Client: The target is an ADP-ribosylglycohydrolase family protein from Streptomyces.

Target sequence: MADIPDSLIALERSAEVERAKLAGLTGSEYDAQRRRWRTAYDAVCAAIADRSAMTGEDRGALERSVQEAVRHTHEDPAVE

Starting antibody Fv, with heavy (HC) and light (LC) chains each numbered sequentially: VH: QVQLVQSGAEVKKPGASVKVSCKAFGYTFTDHEMHWVRQAPGQGLEWVGWINPKKGVTNYAQKFQGRVTMTRDTSISTAYMELSRLRSDDTAVYYCARLNFRLFALDIWGQGTMVTVSS VL: DIQMTQSPSSVSASVGDRVTIACRASESISKELNWYQQRPGKAPQLLIYAASNLQSGVPSRFSGSGSGTDFTLTINSLQPEDFATYYCQQVMGRPWTFGGGTKLEIK

In silico complex, binder last:
């Protein structure tokens, strides 16, 4: 697990929550929810870009680390 | 690693039905929409529809409404597309493709299933 | 429905050439445009997403640009493996639609 800031993990988790909401939607509700998801993921992308610029870390590598950090957290038995 | 493996080629007569399977490997099947795209010989790509495997919600191109049914079995990470009342102009390669939500693009495609409809 | 028009429908070029392929949407799709490459007898493969972002593993000789209704895919210094058919796809509005394709052939 990479040493990722809690704030970045929270953004990624929030974006995943918005993505998951798409599962039951069609029509205009899907379109509206897709926009909410897009906004959430844009915030993740901006935060990753800012950290990459500050630390020199590769964006792709950082993206993968953030996704892994959230995936391991989601494997917590309390999350269902 | 991540891949989609489709069932084999089918030869059908007009009026019959075909059911194509698409098994997902290497990712959480229920986290991504599965799209179906077809390509008639020598022609371009045509979107058929999608299924969200988590809840089974589907959306079909109007052209296919009433003739296509998309389903899934989450226990074996497999999506299905069934096309009924086949016509000769349904002859095509049928692809399944995963929507990667981070990219909002079809990033993984199955190898394709040739469906030939001939009298 | 949002209609996608690709041009040219085919182009002949030599290894080392620069090729530009155009895609026009019938209404604004912002940057919600993807490009796919399809080699003969193979499934399509994602090249570019959100108009300009290269998919992982795609060589830097590929680039995409555009926003709104007009988009381009550019291939610099063509390689033998680049002779294929290229499709754009809008993902702004359902039904999602593809362009008619551009076949890139060896001159």

Consultant: Every structure, and every verdict on whether a mutation strengthens, weakens or preserves binding, comes from computation rather than measurement.

Client: What does HC K55I do?

Consultant: Predicted affinity falls. In CDR-H2, HC Lys55 rests against target Ala23. The isoleucine mutant has no reliable pose, so its contacts cannot explain the drop.

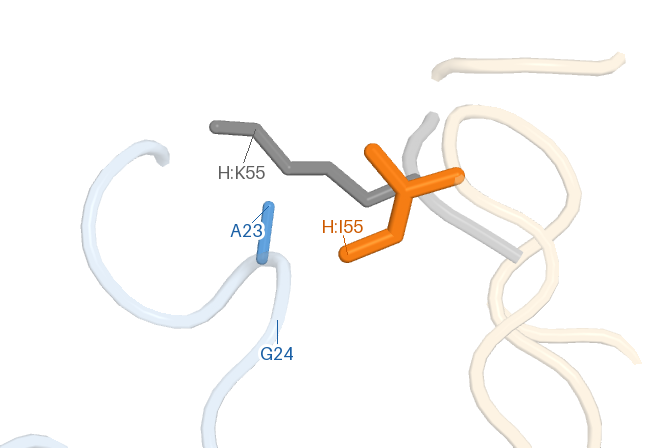
HC K55I beside target Ala23 and Gly24, with the old side chain gray, the new one orange and target residues blue. Throughout, dashed lines are the polar contacts of just the one model drawn; some don't hold up in repeat predictions, and the text doesn't count them.

Client: And HC E33V, in CDR-H1?

Consultant: It is a poorer predicted binder. HC Glu33 lies against target Tyr30 and hydrogen-bonds to it. The mutant's placement is uncertain, but a valine side chain cannot make that bond, which may be the cost.

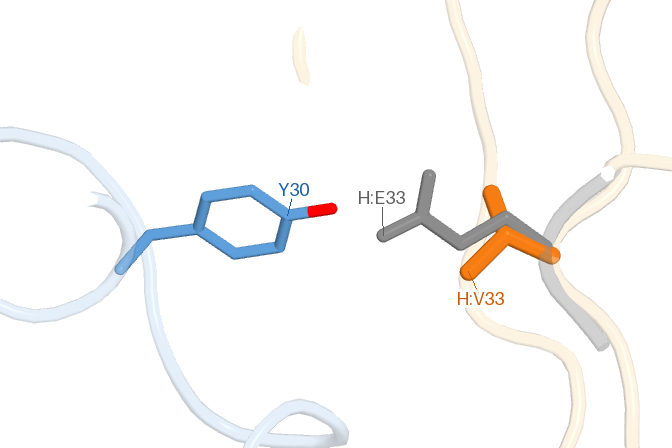
HC E33V, overlaid on the incumbent's pose, with target Tyr30.

Client: What about HC E33I?

Consultant: The calculation disfavors it too, again without a trustworthy pose. Isoleucine offers target Tyr30 more hydrocarbon than valine does, but apparently that is no substitute for a polar partner.

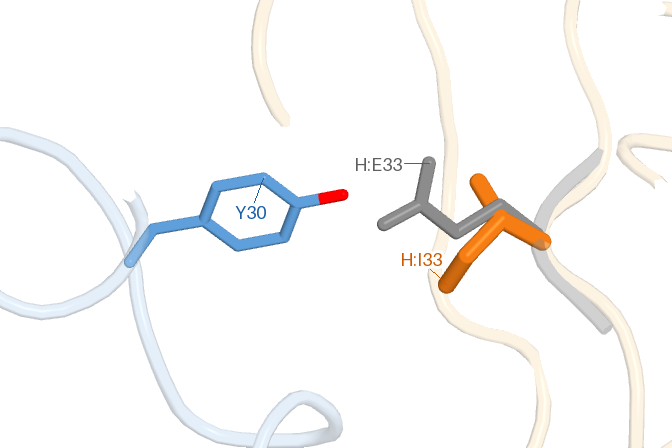
HC E33I, superimposed on the incumbent's pose, next to target Tyr30.

Client: How does HC F101A fare?

Consultant: Computed binding goes down. HC Phe101, in CDR-H3, presses against Arg19 and Leu22 on a target helix. The mutant cannot be placed with confidence, though removing the ring presumably leaves that surface uncovered.

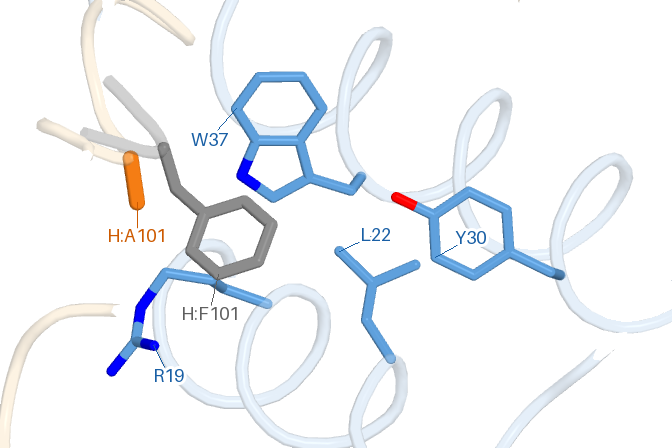
HC F101A with target Arg19, Leu22, Tyr30 and Trp37.

Client: What happens with LC R94S, in CDR-L3?

Consultant: Predicted affinity rises, and this mutant becomes the incumbent. LC Arg94 leans on target Tyr30, whereas the serine has no lasting contact. Elsewhere, HC Val57 now meets target Thr26. Shedding a bulky, charged side chain may let the antibody settle better, but the contacts give no firm explanation.

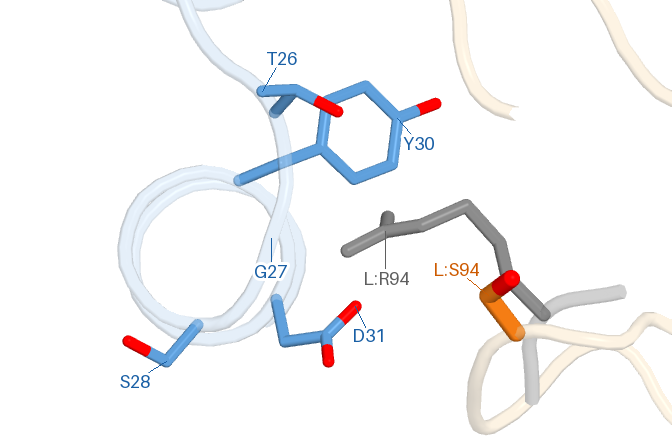
LC R94S near target Thr26, Gly27, Ser28, Tyr30 and Asp31.

Client: And HC F101K on that background?

Consultant: The modelled interaction gets much weaker, and no dependable pose emerges. Lysine gives up the ring that covers target Arg19 and Leu22, and its positive charge near that arginine probably adds to the penalty.

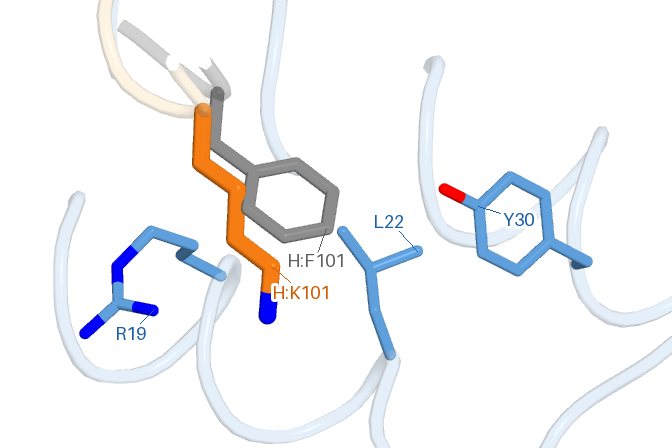
HC F101K with target Arg19, Leu22 and Tyr30.

Client: What about HC N52T + LC E32A?

Consultant: That is a far poorer predicted binder. In the incumbent, HC Asn52 of CDR-H2 touches target Ala23, and LC Glu32 of CDR-L1 forms salt bridges with target Arg34 and Arg38. Losing the acid is a plausible cause, but the mutant's pose is unresolved and neither mutation appears alone.

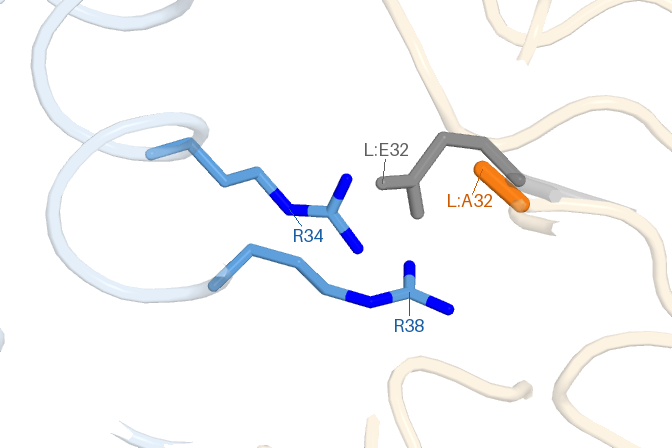
LC E32A with target Arg34 and Arg38.

Client: What does LC M92E give?

Consultant: Computed binding goes up, so the incumbent now carries LC M92E + R94S. LC Met92, in CDR-L3, only grazes target Asp31 and Arg34. The glutamate forms salt bridges with target Arg34 and Arg35, plus a backbone hydrogen bond to Arg34, and LC Glu32 settles against that same arginine.

An acid seems to suit this basic helix well enough to outweigh losses elsewhere: the backbone hydrogen bond between HC Asp31 and target Arg19, and the contact of HC Lys54 with target Ala23.

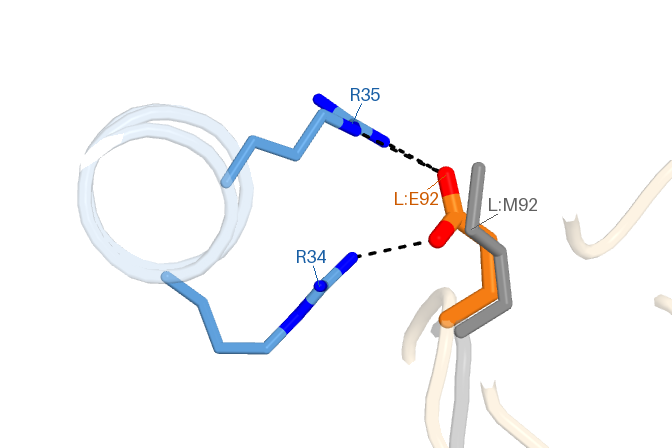
LC M92E with target Arg34 and Arg35.

Client: And HC F101E?

Consultant: It is disfavored by the calculation. The glutamate still lies along target Arg19, but makes no salt bridge and loses Leu22. HC Asn52 also leaves target Ala23. This spot appears to need hydrophobic coverage more than an opposite charge.

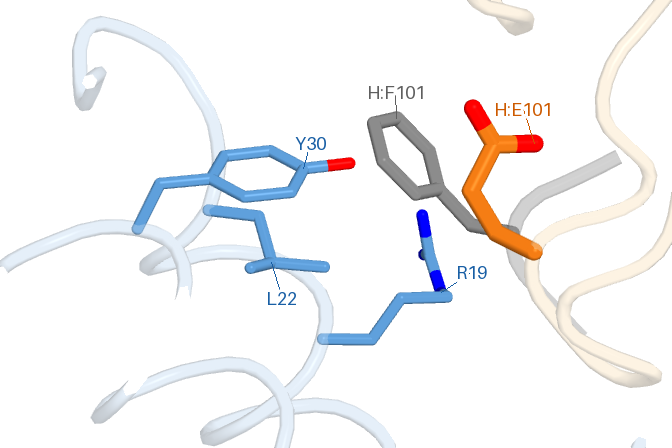
HC F101E beside target Arg19, Leu22 and Tyr30.

Client: How about HC R102W + F104W, both in CDR-H3?

Consultant: Predicted affinity falls. HC Arg102 makes salt bridges with target Glu12 and Glu63 and lies against Tyr41, Glu63 and Gln67. Tryptophan trades all of that for contact with target Arg19. HC Trp104 keeps the phenylalanine's target partners, Leu22, Tyr30, Arg34 and Trp37, while LC Glu92 loses its salt bridge and backbone hydrogen bond to target Arg34. Removing the arginine looks the likelier cause, although the larger ring at HC 104 could contribute.

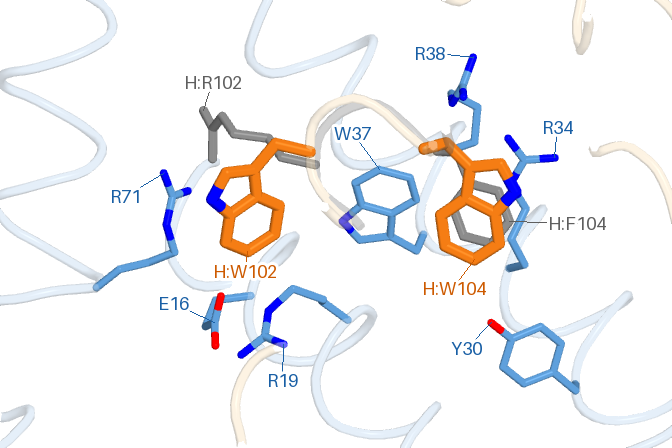
HC R102W + F104W amid target residues including Arg19, Tyr30, Arg34 and Trp37.

Client: What comes of HC E33Q + F101I?

Consultant: Computed binding goes down sharply. The glutamine preserves both the hydrogen bond and the packing with target Tyr30. The isoleucine reaches target Arg19 but not Leu22, and HC Asn52 loses target Ala23. That points toward the missing ring, though the lost charge at HC 33 may matter too.

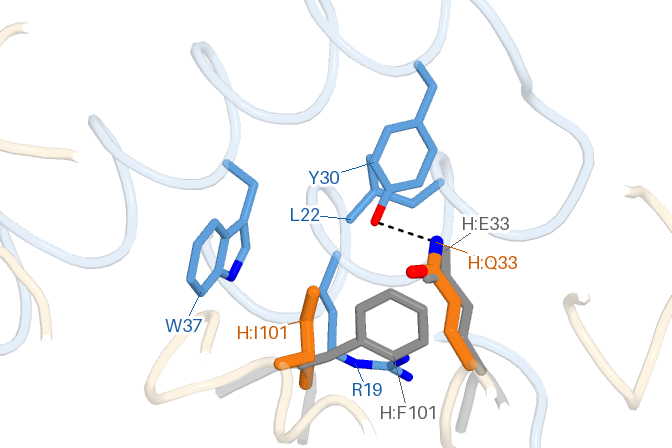
HC E33Q + F101I with target Arg19, Leu22, Tyr30 and Trp37.

Client: And HC F101I + LC E92N?

Consultant: The calculation strongly disfavors it. Isoleucine again misses target Leu22. The neutral LC Asn92 merely brushes target Asp31, Arg34 and Arg35, without the glutamate's salt bridges or backbone hydrogen bond. Both mutations plausibly hurt, in unknown proportions.

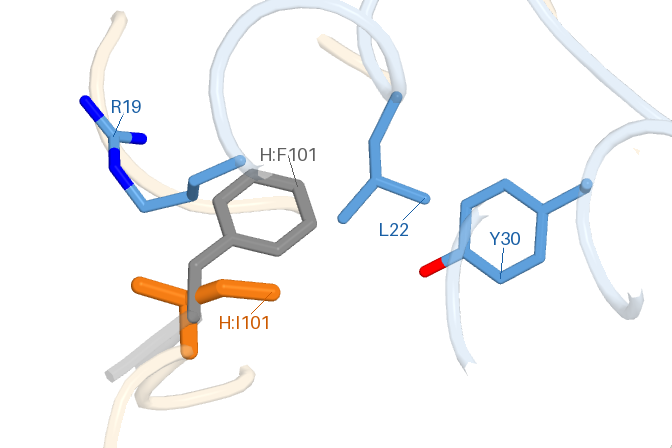
HC F101I near target Arg19, Leu22 and Tyr30.

Client: What about HC F104D + LC K31E?

Consultant: The modelled interaction gets weaker. HC Asp104 gains a salt bridge with target Arg34 but surrenders the ring's packing among Leu22, Tyr30, Arg34 and Trp37. In CDR-L1, LC Lys31 pairs with target Asp42 and lies against Arg38 despite their like charges, whereas the glutamate finds no stable partner.

LC Glu32 also loses its hold on target Arg34, and HC Trp50 leaves target Thr26. New contacts from HC Asp31, Lys54 and Phe101 to target Arg19, Ala23 and Trp37, respectively, do not compensate. The aspartate may simply displace an existing acid from target Arg34, but the effects of the mutations cannot be separated.

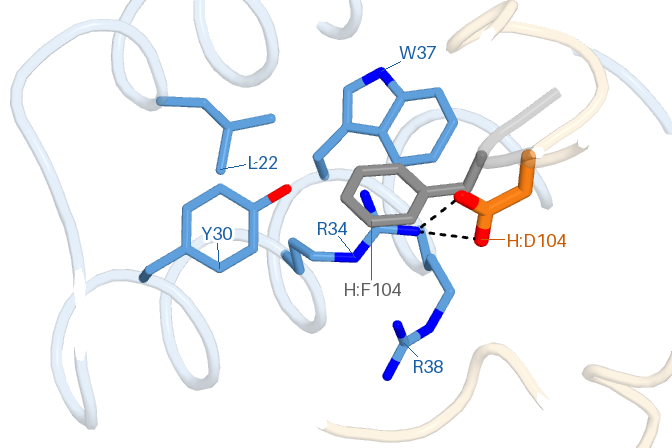
HC F104D with target Leu22, Tyr30, Arg34, Trp37 and Arg38.

Client: How does HC E33F do?

Consultant: It is a much poorer predicted binder. The ring still meets target Tyr30, but the hydrogen bond is gone. HC Phe101 gains target Trp37, while HC Asn52 and Val57 lose target Ala23 and Thr26. Together with valine and isoleucine, this suggests that HC 33 needs a hydrogen-bonding side chain.

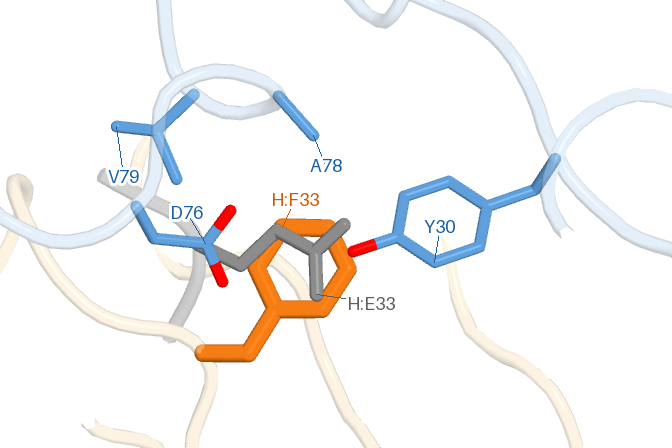
HC E33F with target Tyr30, Asp76, Ala78 and Val79.

Client: And HC L103Q + LC G93K?

Consultant: This mutant is favored by the calculation, and both mutations join the incumbent. In CDR-H3, glutamine skims target Arg38 just as leucine does. In CDR-L3, glycine has only glancing contact with target Asp31, and lysine with Asp31 and Arg35. Nearby, LC Ser94 gains a hydrogen bond to target Asp31, while LC Glu92 loses its backbone hydrogen bond to target Arg34. These shifts do not clearly explain the gain, and neither mutation can claim it alone.

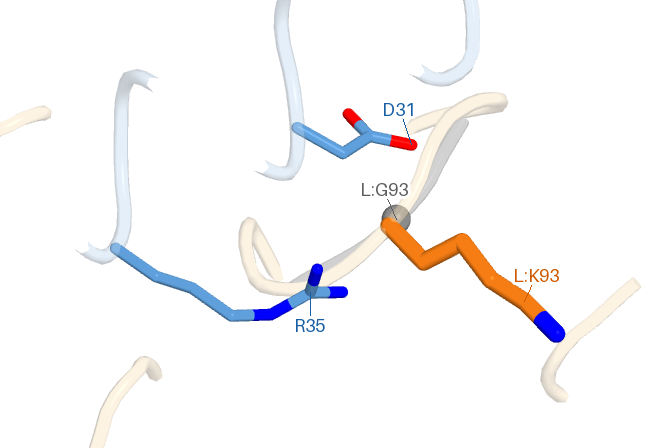
LC G93K beside target Asp31 and Arg35.

Client: What does LC E92R do?

Consultant: Predicted affinity falls. In the incumbent, LC Glu92 has salt bridges with target Arg34 and Arg35 and a backbone hydrogen bond to Arg35. Arginine keeps none of these and hardly reaches target Asp31 and Arg34, as one might expect from charge repulsion. HC Phe104 also loses target Leu22 and LC Lys31 moves off target Arg38, though HC Lys54 regains target Ala23.

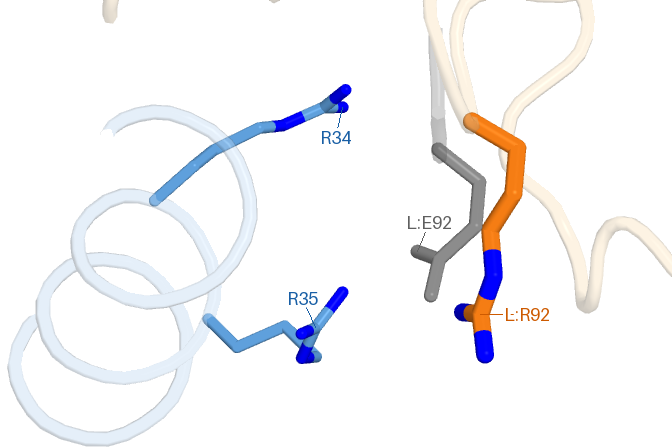
LC E92R with target Arg34 and Arg35.

Client: What about HC F101L?

Consultant: Computed binding goes down. Leucine holds target Arg19 but loses Leu22, and a new contact between HC Lys55 and target Ala23 does not make up for it. Hydrophobicity alone seems insufficient, so the ring's reach and flat shape probably matter.

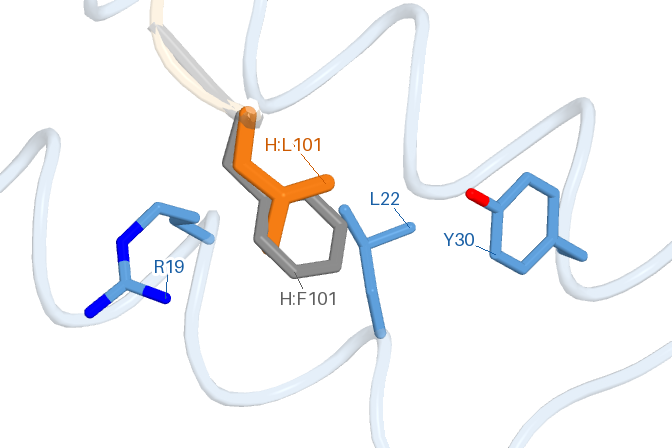
HC F101L alongside target Arg19, Leu22 and Tyr30.

Client: And HC K55I + N59E, both in CDR-H2?

Consultant: The modelled interaction gets stronger, making this the incumbent. HC Lys55 only brushes target Ala23 and Gly24, and HC Asn59 only brushes target Thr26 and Gly27. Now the isoleucine sits against Ala23, while the glutamate lies on Thr26 and hydrogen-bonds to the backbone of Gly27. In exchange, HC Val57 and Thr58 give up their contacts with target Thr26, and LC Ser94 loses a hydrogen bond to target Asp31, although a backbone one is present.

The pair may fit this target loop more closely. HC K55I alone is disfavored in the starting design, which hints at a role for HC N59E, but the backgrounds differ and the credit stays with the pair.

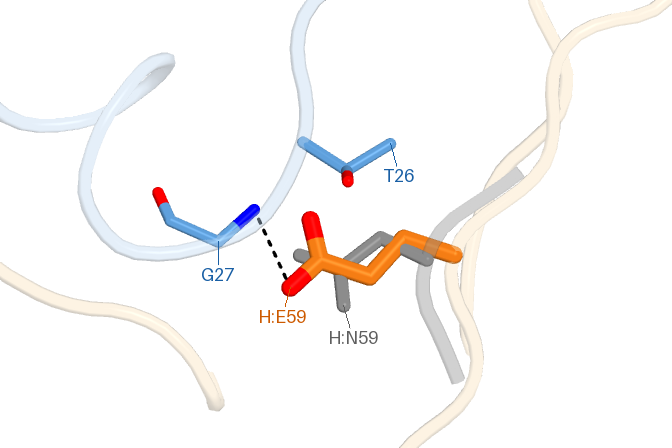
HC N59E with target Thr26 and Gly27.

Client: Which design ranks highest overall?

Consultant: The one carrying HC K55I + N59E + L103Q and LC M92E + G93K + R94S. It is a far better predicted binder than the start, with a confidently modelled interface.

Its sequence: VH: QVQLVQSGAEVKKPGASVKVSCKAFGYTFTDHEMHWVRQAPGQGLEWVGWINPKIGVTEYAQKFQGRVTMTRDTSISTAYMELSRLRSDDTAVYYCARLNFRQFALDIWGQGTMVTVSS VL: DIQMTQSPSSVSASVGDRVTIACRASESISKELNWYQQRPGKAPQLLIYAASNLQSGVPSRFSGSGSGTDFTLTINSLQPEDFATYYCQQVEKSPWTFGGGTKLEIK

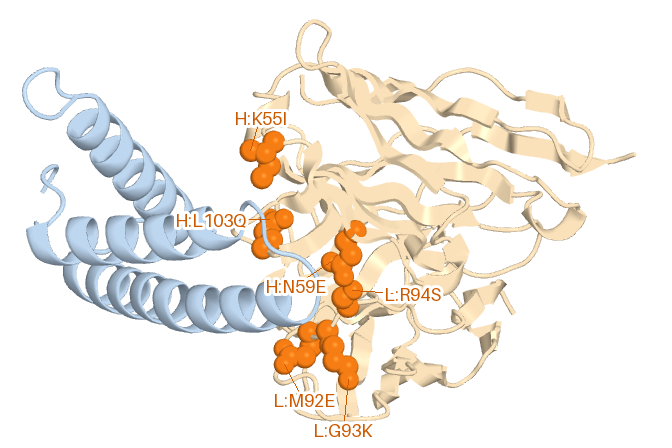
The whole final complex, with the target pale blue, the binder pale orange and side chains that differ from the start as orange spheres.

Client: So what does this target want from a binder?

Consultant: The predictions favor an aromatic center surrounded by matched polar groups. Phenylalanine at HC 101 covers target Arg19 and Leu22, and glutamate at HC 33 hydrogen-bonds to target Tyr30. Glutamate at LC 92 pairs with target Arg34 and Arg35, and serine is preferred to arginine at LC 94.

With less certainty, because the evidence comes from paired mutations, they favor phenylalanine at HC 104 among target Leu22, Tyr30, Arg34 and Trp37, arginine at HC 102 facing target Glu12 and Glu63, and an acid at LC 32 facing target Arg34 and Arg38. The same caution applies to HC Ile55 with Glu59 along the target loop from Ala23 to Gly27, and to HC Gln103 with LC Lys93.

They disfavor aliphatic or charged replacements at HC 101, hydrophobic residues at HC 33 and a positive charge at LC 92. Despite the target's many arginines, an added acid appears to help predicted binding where it replaces a loose contact, and to hurt where it replaces a well-packed ring.